The target is the hydrogenase maturation factor HypA, from Pseudomonadota.

Target sequence: MHELSIARSLIDLASEYAEENRACGVDHIFVRLGVLSGMLRPLHFCFTSAAKGTVCEGATLDIEEVPVTVRCANCGQEGVPVNRHSLRCPKCFSTTVRIVTGNEMQLVSIKVNTARDSHEHLC

Starting minibinder: NKIIKFSKDWNILLKFYLKAKTSRSREIFEKTKKKLTKIFRKFFKENGPDHAAAKLFAKIMKKIQ

All the structures and binding outcomes here come from computation, and none has been measured.

## Mutant 1: L18Y

Q: Would the L18Y mutant lose its grip on the target?

A: Yes, its predicted grip loosens sharply. Leu18, in the binder's first helix, rests against the target's Ser9 and Met105. With tyrosine there, no reliable complex emerges, perhaps because the large, polar-tipped ring does not fit. The starting design remains the parent.

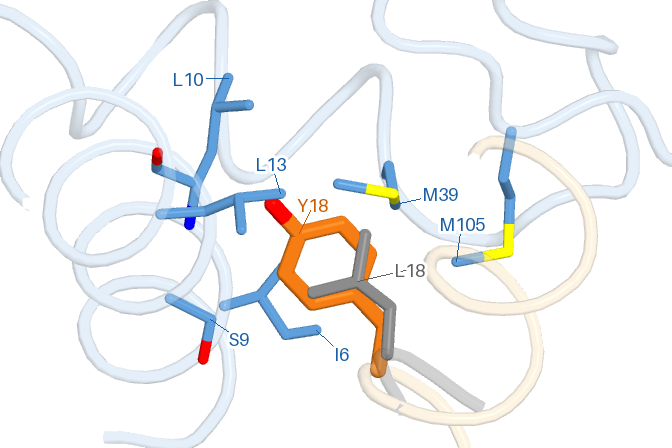
L18Y near the target's Ser9 and Met105, with the old side chain gray, the new one orange and target residues blue. Only one of the repeated predictions is pictured each time, with dashes for its possible hydrogen bonds; the description keeps to bonds found in a majority of the models.

## Mutant 2: A52K

Q: Is A52K a gain or a loss for binding?

A: A predicted loss. Ala52, in the binder's third helix, only grazes the target's Glu20. Lysine lies against that glutamate but forms no salt bridge. Hydrogen bonds appear elsewhere, while the first helix gives up some packing against the target's Leu107 and Met105, which may be the greater cost. The parent stays.

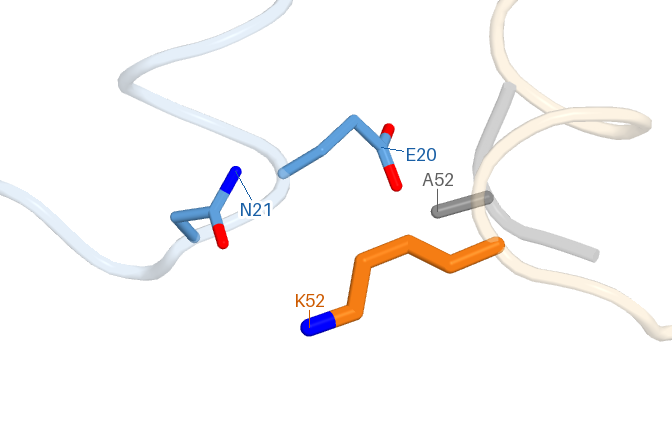
A52K beside the target's Glu20 and Asn21.

## Mutant 3: K2P and K5R

Q: How do K2P and K5R together change affinity?

A: They lower it in the model. Both sit in the binder's strand, where Lys2 makes a backbone hydrogen bond with the target's Val112 and Lys5 brushes Val108 and Ser109. The mutant has no dependable pose. Proline lacks a backbone NH and suits strand pairing poorly, making it the likelier culprit, though neither substitution is tested alone. Both are dropped.

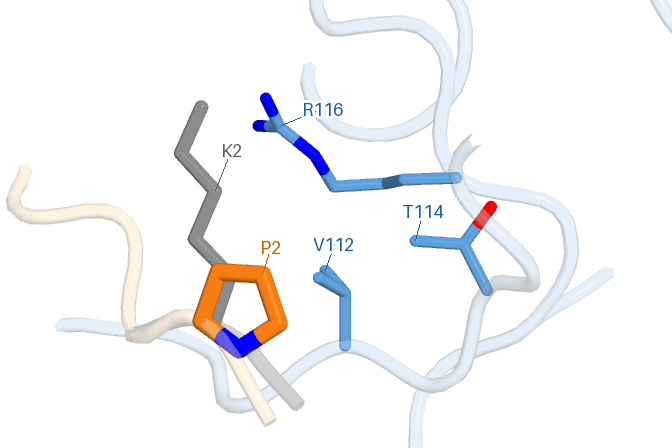
K2P near the target's Val112, Thr114 and Arg116.

## Mutant 4: L18I

Q: Would L18I weaken the binder's hold?

A: No, the computed hold is about the same. Isoleucine in this first-helix position trades leucine's contacts with the target's Ser9 and Met105 for one with Met39. The site seems to accept an aliphatic side chain of leucine's size far more readily than tyrosine. The parent keeps Leu18.

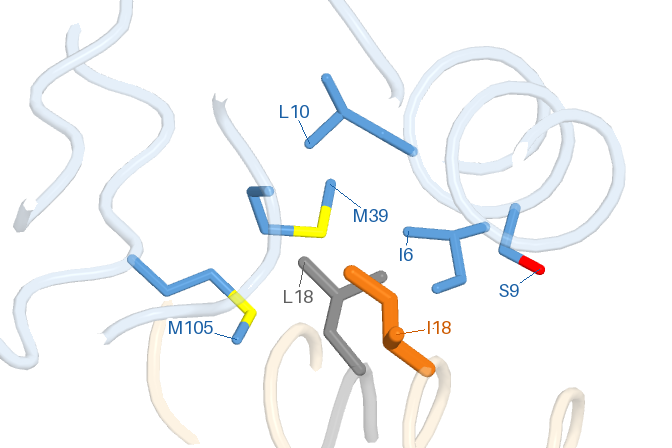
L18I among the target's Ser9, Met39 and Met105.

## Mutant 5: I4F and F6L

Q: Does binding gain or lose from I4F with F6L?

A: It is predicted to lose heavily. The binder's Ile4 and Phe6 form backbone hydrogen bonds with the target's Ile110 and Val108, and both side chains pack against its Tyr17 and Ile110. The mutant yields no convincing complex. A ring at position 4 may crowd the strand out of place, but the two effects cannot be separated. Neither substitution is kept.

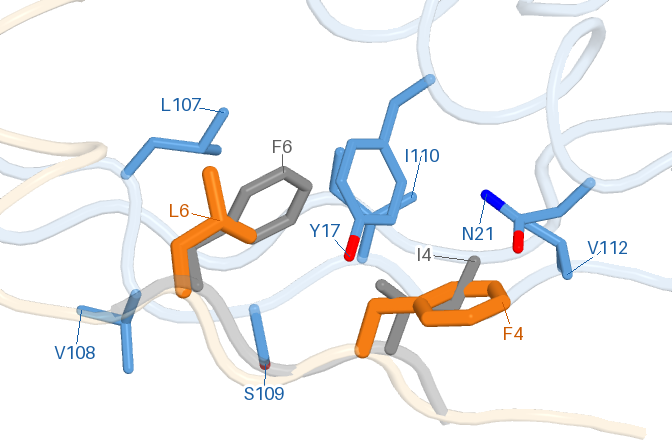
I4F and F6L facing the target's Tyr17, Val108 and Ile110.

## Mutant 6: W10E and K19L

Q: What do W10E and K19L do to affinity?

A: They raise the predicted affinity. In the binder's first helix, Trp10 packs against the target's Tyr17 and Leu107, whereas glutamate only skims Tyr17. Leu19 keeps the contact Lys19 had with the target's Met105, and a nonpolar side chain plausibly suits methionine better. The binder's Lys59 also gains a salt bridge to the target's Glu19. Credit cannot be divided between the substitutions, and this mutant becomes the parent.

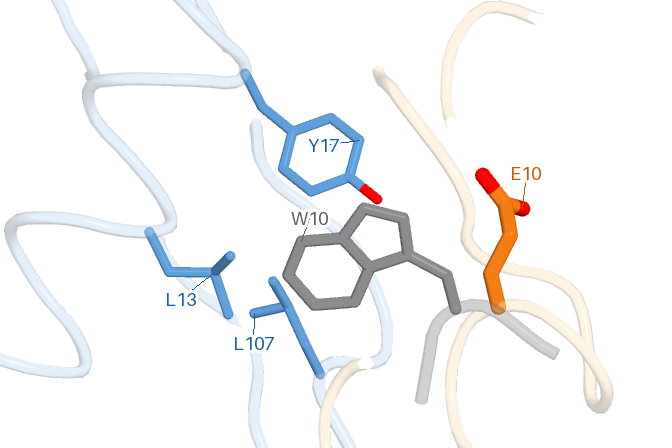
W10E near the target's Leu13, Tyr17 and Leu107.

## Mutant 7: K59N

Q: Would the K59N mutant slacken its grip?

A: No, the modelled grip holds about level. Lys59, in the binder's third helix, forms salt bridges with the target's Glu16 and Glu19, while asparagine makes no lasting contact. Those bridges apparently add little, as is common for charge pairs exposed to water. The parent is unchanged.

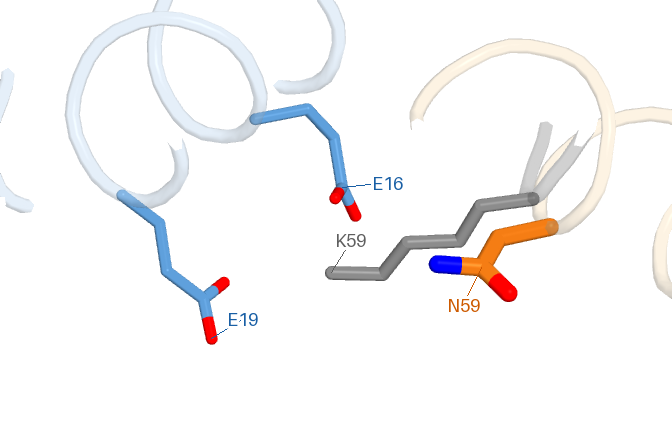
K59N opposite the target's Glu16 and Glu19.

## Mutant 8: T22V and K59E

Q: Is the pairing of T22V and K59E a gain or a loss?

A: A loss, by prediction. At the end of the binder's first helix, Thr22 touches the target's Ile6, but valine meets His2 instead. Glu59 loses the salt bridges, and the binder's Leu14 and Lys15 shed some packing. Since asparagine is tolerated at 59, repulsion from the target's glutamates is a better guess than the missing bridges, although valine could also be responsible. Both are set aside.

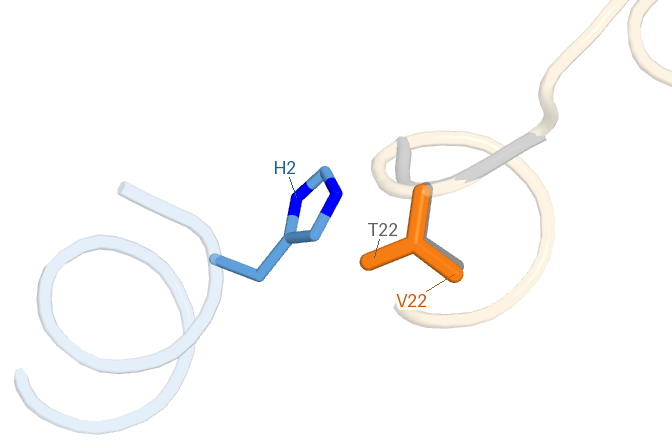
T22V near the target's His2, with the old binder laid onto the new pose.

## Mutant 9: R24Q

Q: How does R24Q affect affinity?

A: It leaves the computed affinity much as it was. Arg24, in the loop after the binder's first helix, packs against the target's His2 and hydrogen bonds to it. Glutamine keeps only the hydrogen bond, suggesting that arginine's length and charge are dispensable. Arg24 stays in the parent.

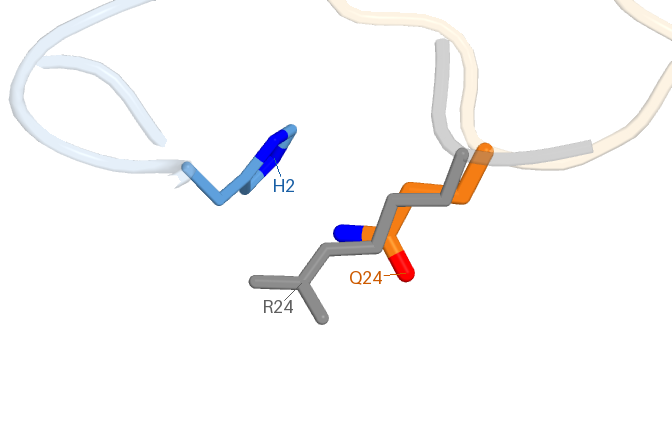
R24Q beside the target's His2.

## Mutant 10: K55Y

Q: Would K55Y loosen the binder's grip?

A: Yes, in the model it does. Lys55, in the binder's third helix, hardly reaches the target's Glu20. Tyrosine packs against it, but the binder's Phe6 and Ile60 lose contacts with the target's Val108 and Glu16. An aromatic ring may be a worse neighbor than a positive charge for this acidic surface. The substitution is discarded.

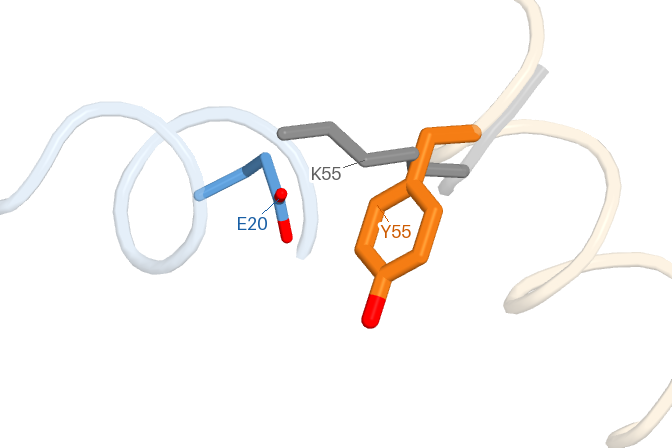
K55Y beside the target's Glu20.

## Mutant 11: I4E

Q: Does I4E count as a gain or a loss for binding?

A: A large predicted loss. From the binder's strand, Ile4 nestles among the target's Asn21, Ile110 and Val112. With glutamate, the binder finds no trustworthy pose. Burying a charge against nonpolar side chains is probably too costly, and glutamate also favors strands less than isoleucine does. The parent keeps Ile4.

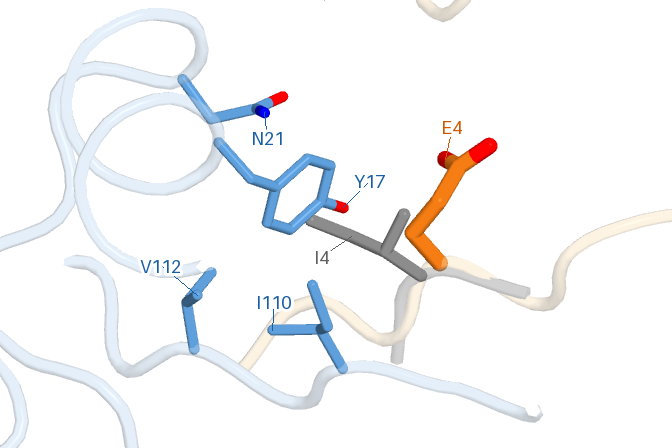
I4E among the target's Tyr17, Asn21, Ile110 and Val112.

## Mutant 12: R24E and F40M

Q: How does affinity respond to R24E with F40M?

A: The predicted affinity falls steeply. Glu24 in the binder's loop keeps both the packing and the hydrogen bond with the target's His2. Position 40, in the second helix, has no stable target contact before or after. The contacts do not explain so large a drop. Methionine might unsettle the binder's own fold, or the charge reversal might matter. Neither is carried forward.

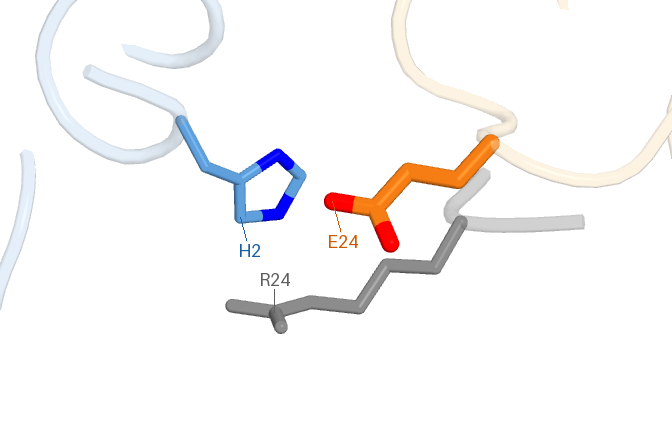
R24E next to the target's His2.

## Mutant 13: F6Y

Q: Would the F6Y mutant hold the target less tightly?

A: Yes, a looser hold is expected. Tyrosine in the binder's strand keeps the backbone hydrogen bond with the target's Val108 and still packs against Tyr17, Leu107, Ser109 and Ile110. Packing with Val108 goes, as does the salt bridge from the binder's Lys59 to Glu19. The added hydroxyl may be too bulky or polar for this largely greasy site. The parent stands.

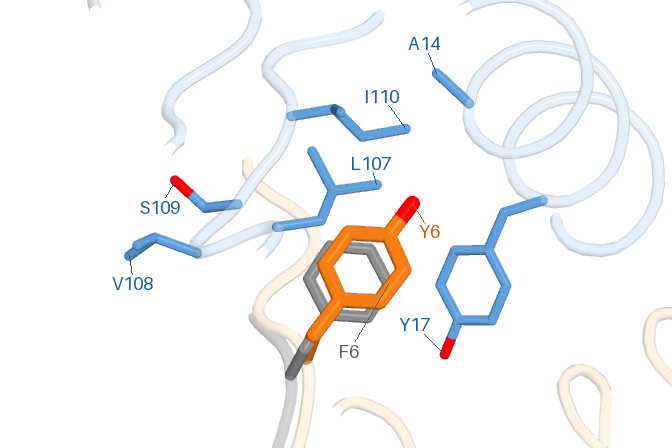
F6Y near the target's Ala14, Tyr17, Leu107 and Ile110.

## Mutant 14: R24K and K59I

Q: Are R24K and K59I a net gain or loss?

A: Neither; the prediction is a wash. Lysine in the binder's loop loses arginine's contacts with the target's His2. In the third helix, Ile59 swaps salt bridges for packing against the target's Glu16, Tyr17 and Glu20. The effects could cancel, but the result fits earlier signs that both positions are forgiving. The parent is retained.

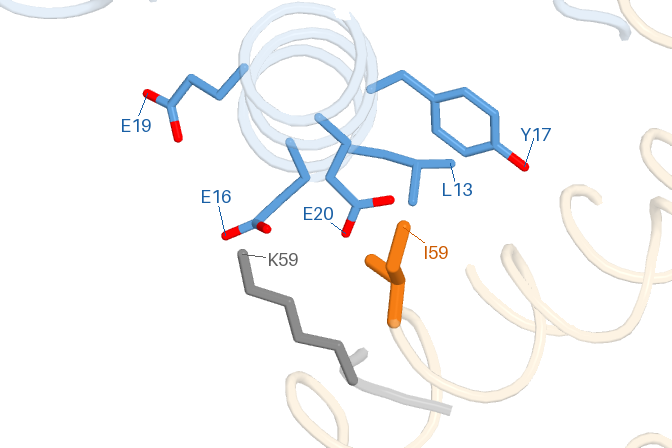
K59I facing the target's Glu16, Tyr17, Glu19 and Glu20.

## Mutant 15: T22A

Q: Which way does T22A move affinity?

A: Upward, according to the model. Alanine keeps threonine's contact with the target's Ile6 and adds a hydrogen bond from its backbone to His2. The binder's Tyr17 and Leu18 also pick up packing with the target's Ser9 and Leu10. A small, helix-friendly residue may let this end of the first helix settle better than branched threonine or valine does. This mutant is the new parent.

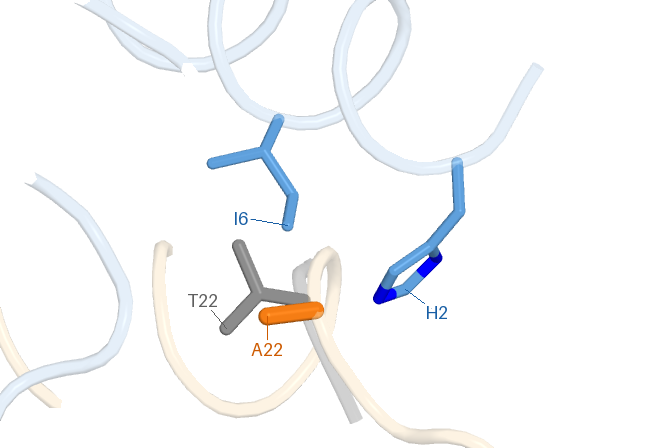
T22A beside the target's His2 and Ile6.

## Mutant 16: F6I

Q: Would F6I cost the binder some grip?

A: No, the predicted grip tightens. Isoleucine keeps the backbone hydrogen bond with the target's Val108 and packs against Tyr17, Leu107 and Ser109, though no longer against Val108 or Ile110. The binder's Glu10 now hydrogen bonds to the target's Tyr17, and its Lys15 to the backbone of Asn103. Isoleucine favors strands, and its smaller size may leave room for Glu10 to approach. The substitution is kept.

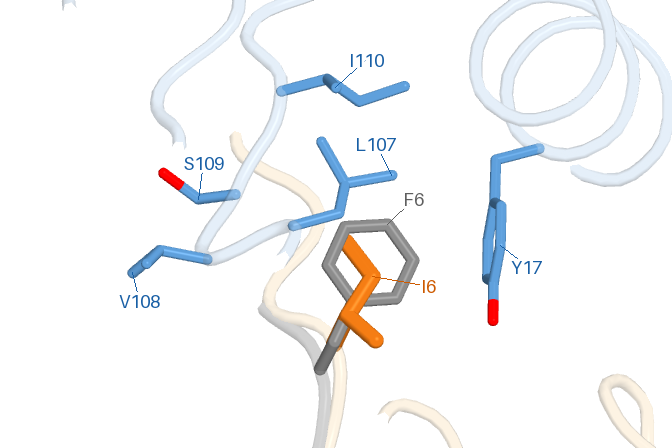
F6I against the target's Tyr17, Leu107 and Ser109.

## What HypA wants from a binder

The best design carries F6I, W10E, K19L and T22A. It is predicted to bind far better than the start, with a confidently modelled interface.

Final sequence: NKIIKISKDENILLKFYLLAKASRSREIFEKTKKKLTKIFRKFFKENGPDHAAAKLFAKIMKKIQ

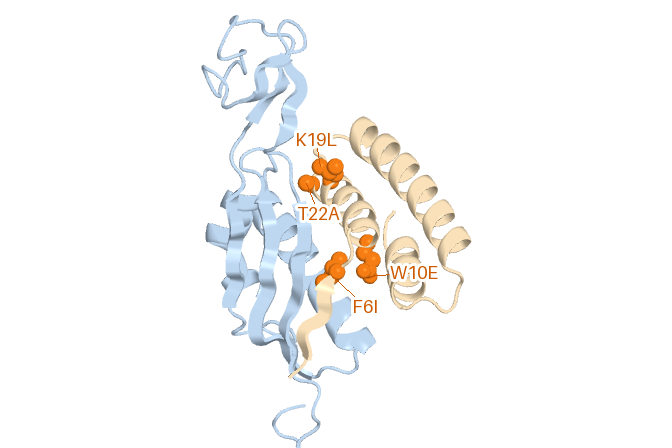
The final complex, with the target pale blue, the binder pale orange and side chains that differ from the start as orange spheres.

The predictions favor a binder strand that pairs with the target's Val108, Ile110 and Val112 through positions 6, 4 and 2. Isoleucine suits both 4 and 6, with its branched, nonpolar side chain against the target's Tyr17. Avoid glutamate at 4 and tyrosine at 6. Proline at 2 and phenylalanine at 4 are suspect, though each is tested only in a pair.

Along the binder's first helix, the models favor aliphatic side chains toward the target's Leu13, Met39, Met105 and Leu107. That means leucine at 14, leucine or isoleucine rather than tyrosine at 18, and a small alanine at 22, near the target's His2 and Ile6. Glu10 and Leu19 are favored together, without separate evidence for either.

The binder's positions 24 and 59 tolerate several side chains, although both paired mutants that put glutamate at one of them fare worse. Larger contacts with the target's Glu20, from lysine at 52 or tyrosine at 55, lower predicted binding. The models reward a well-fitting strand and first helix more than extra contacts along the target's acidic edge.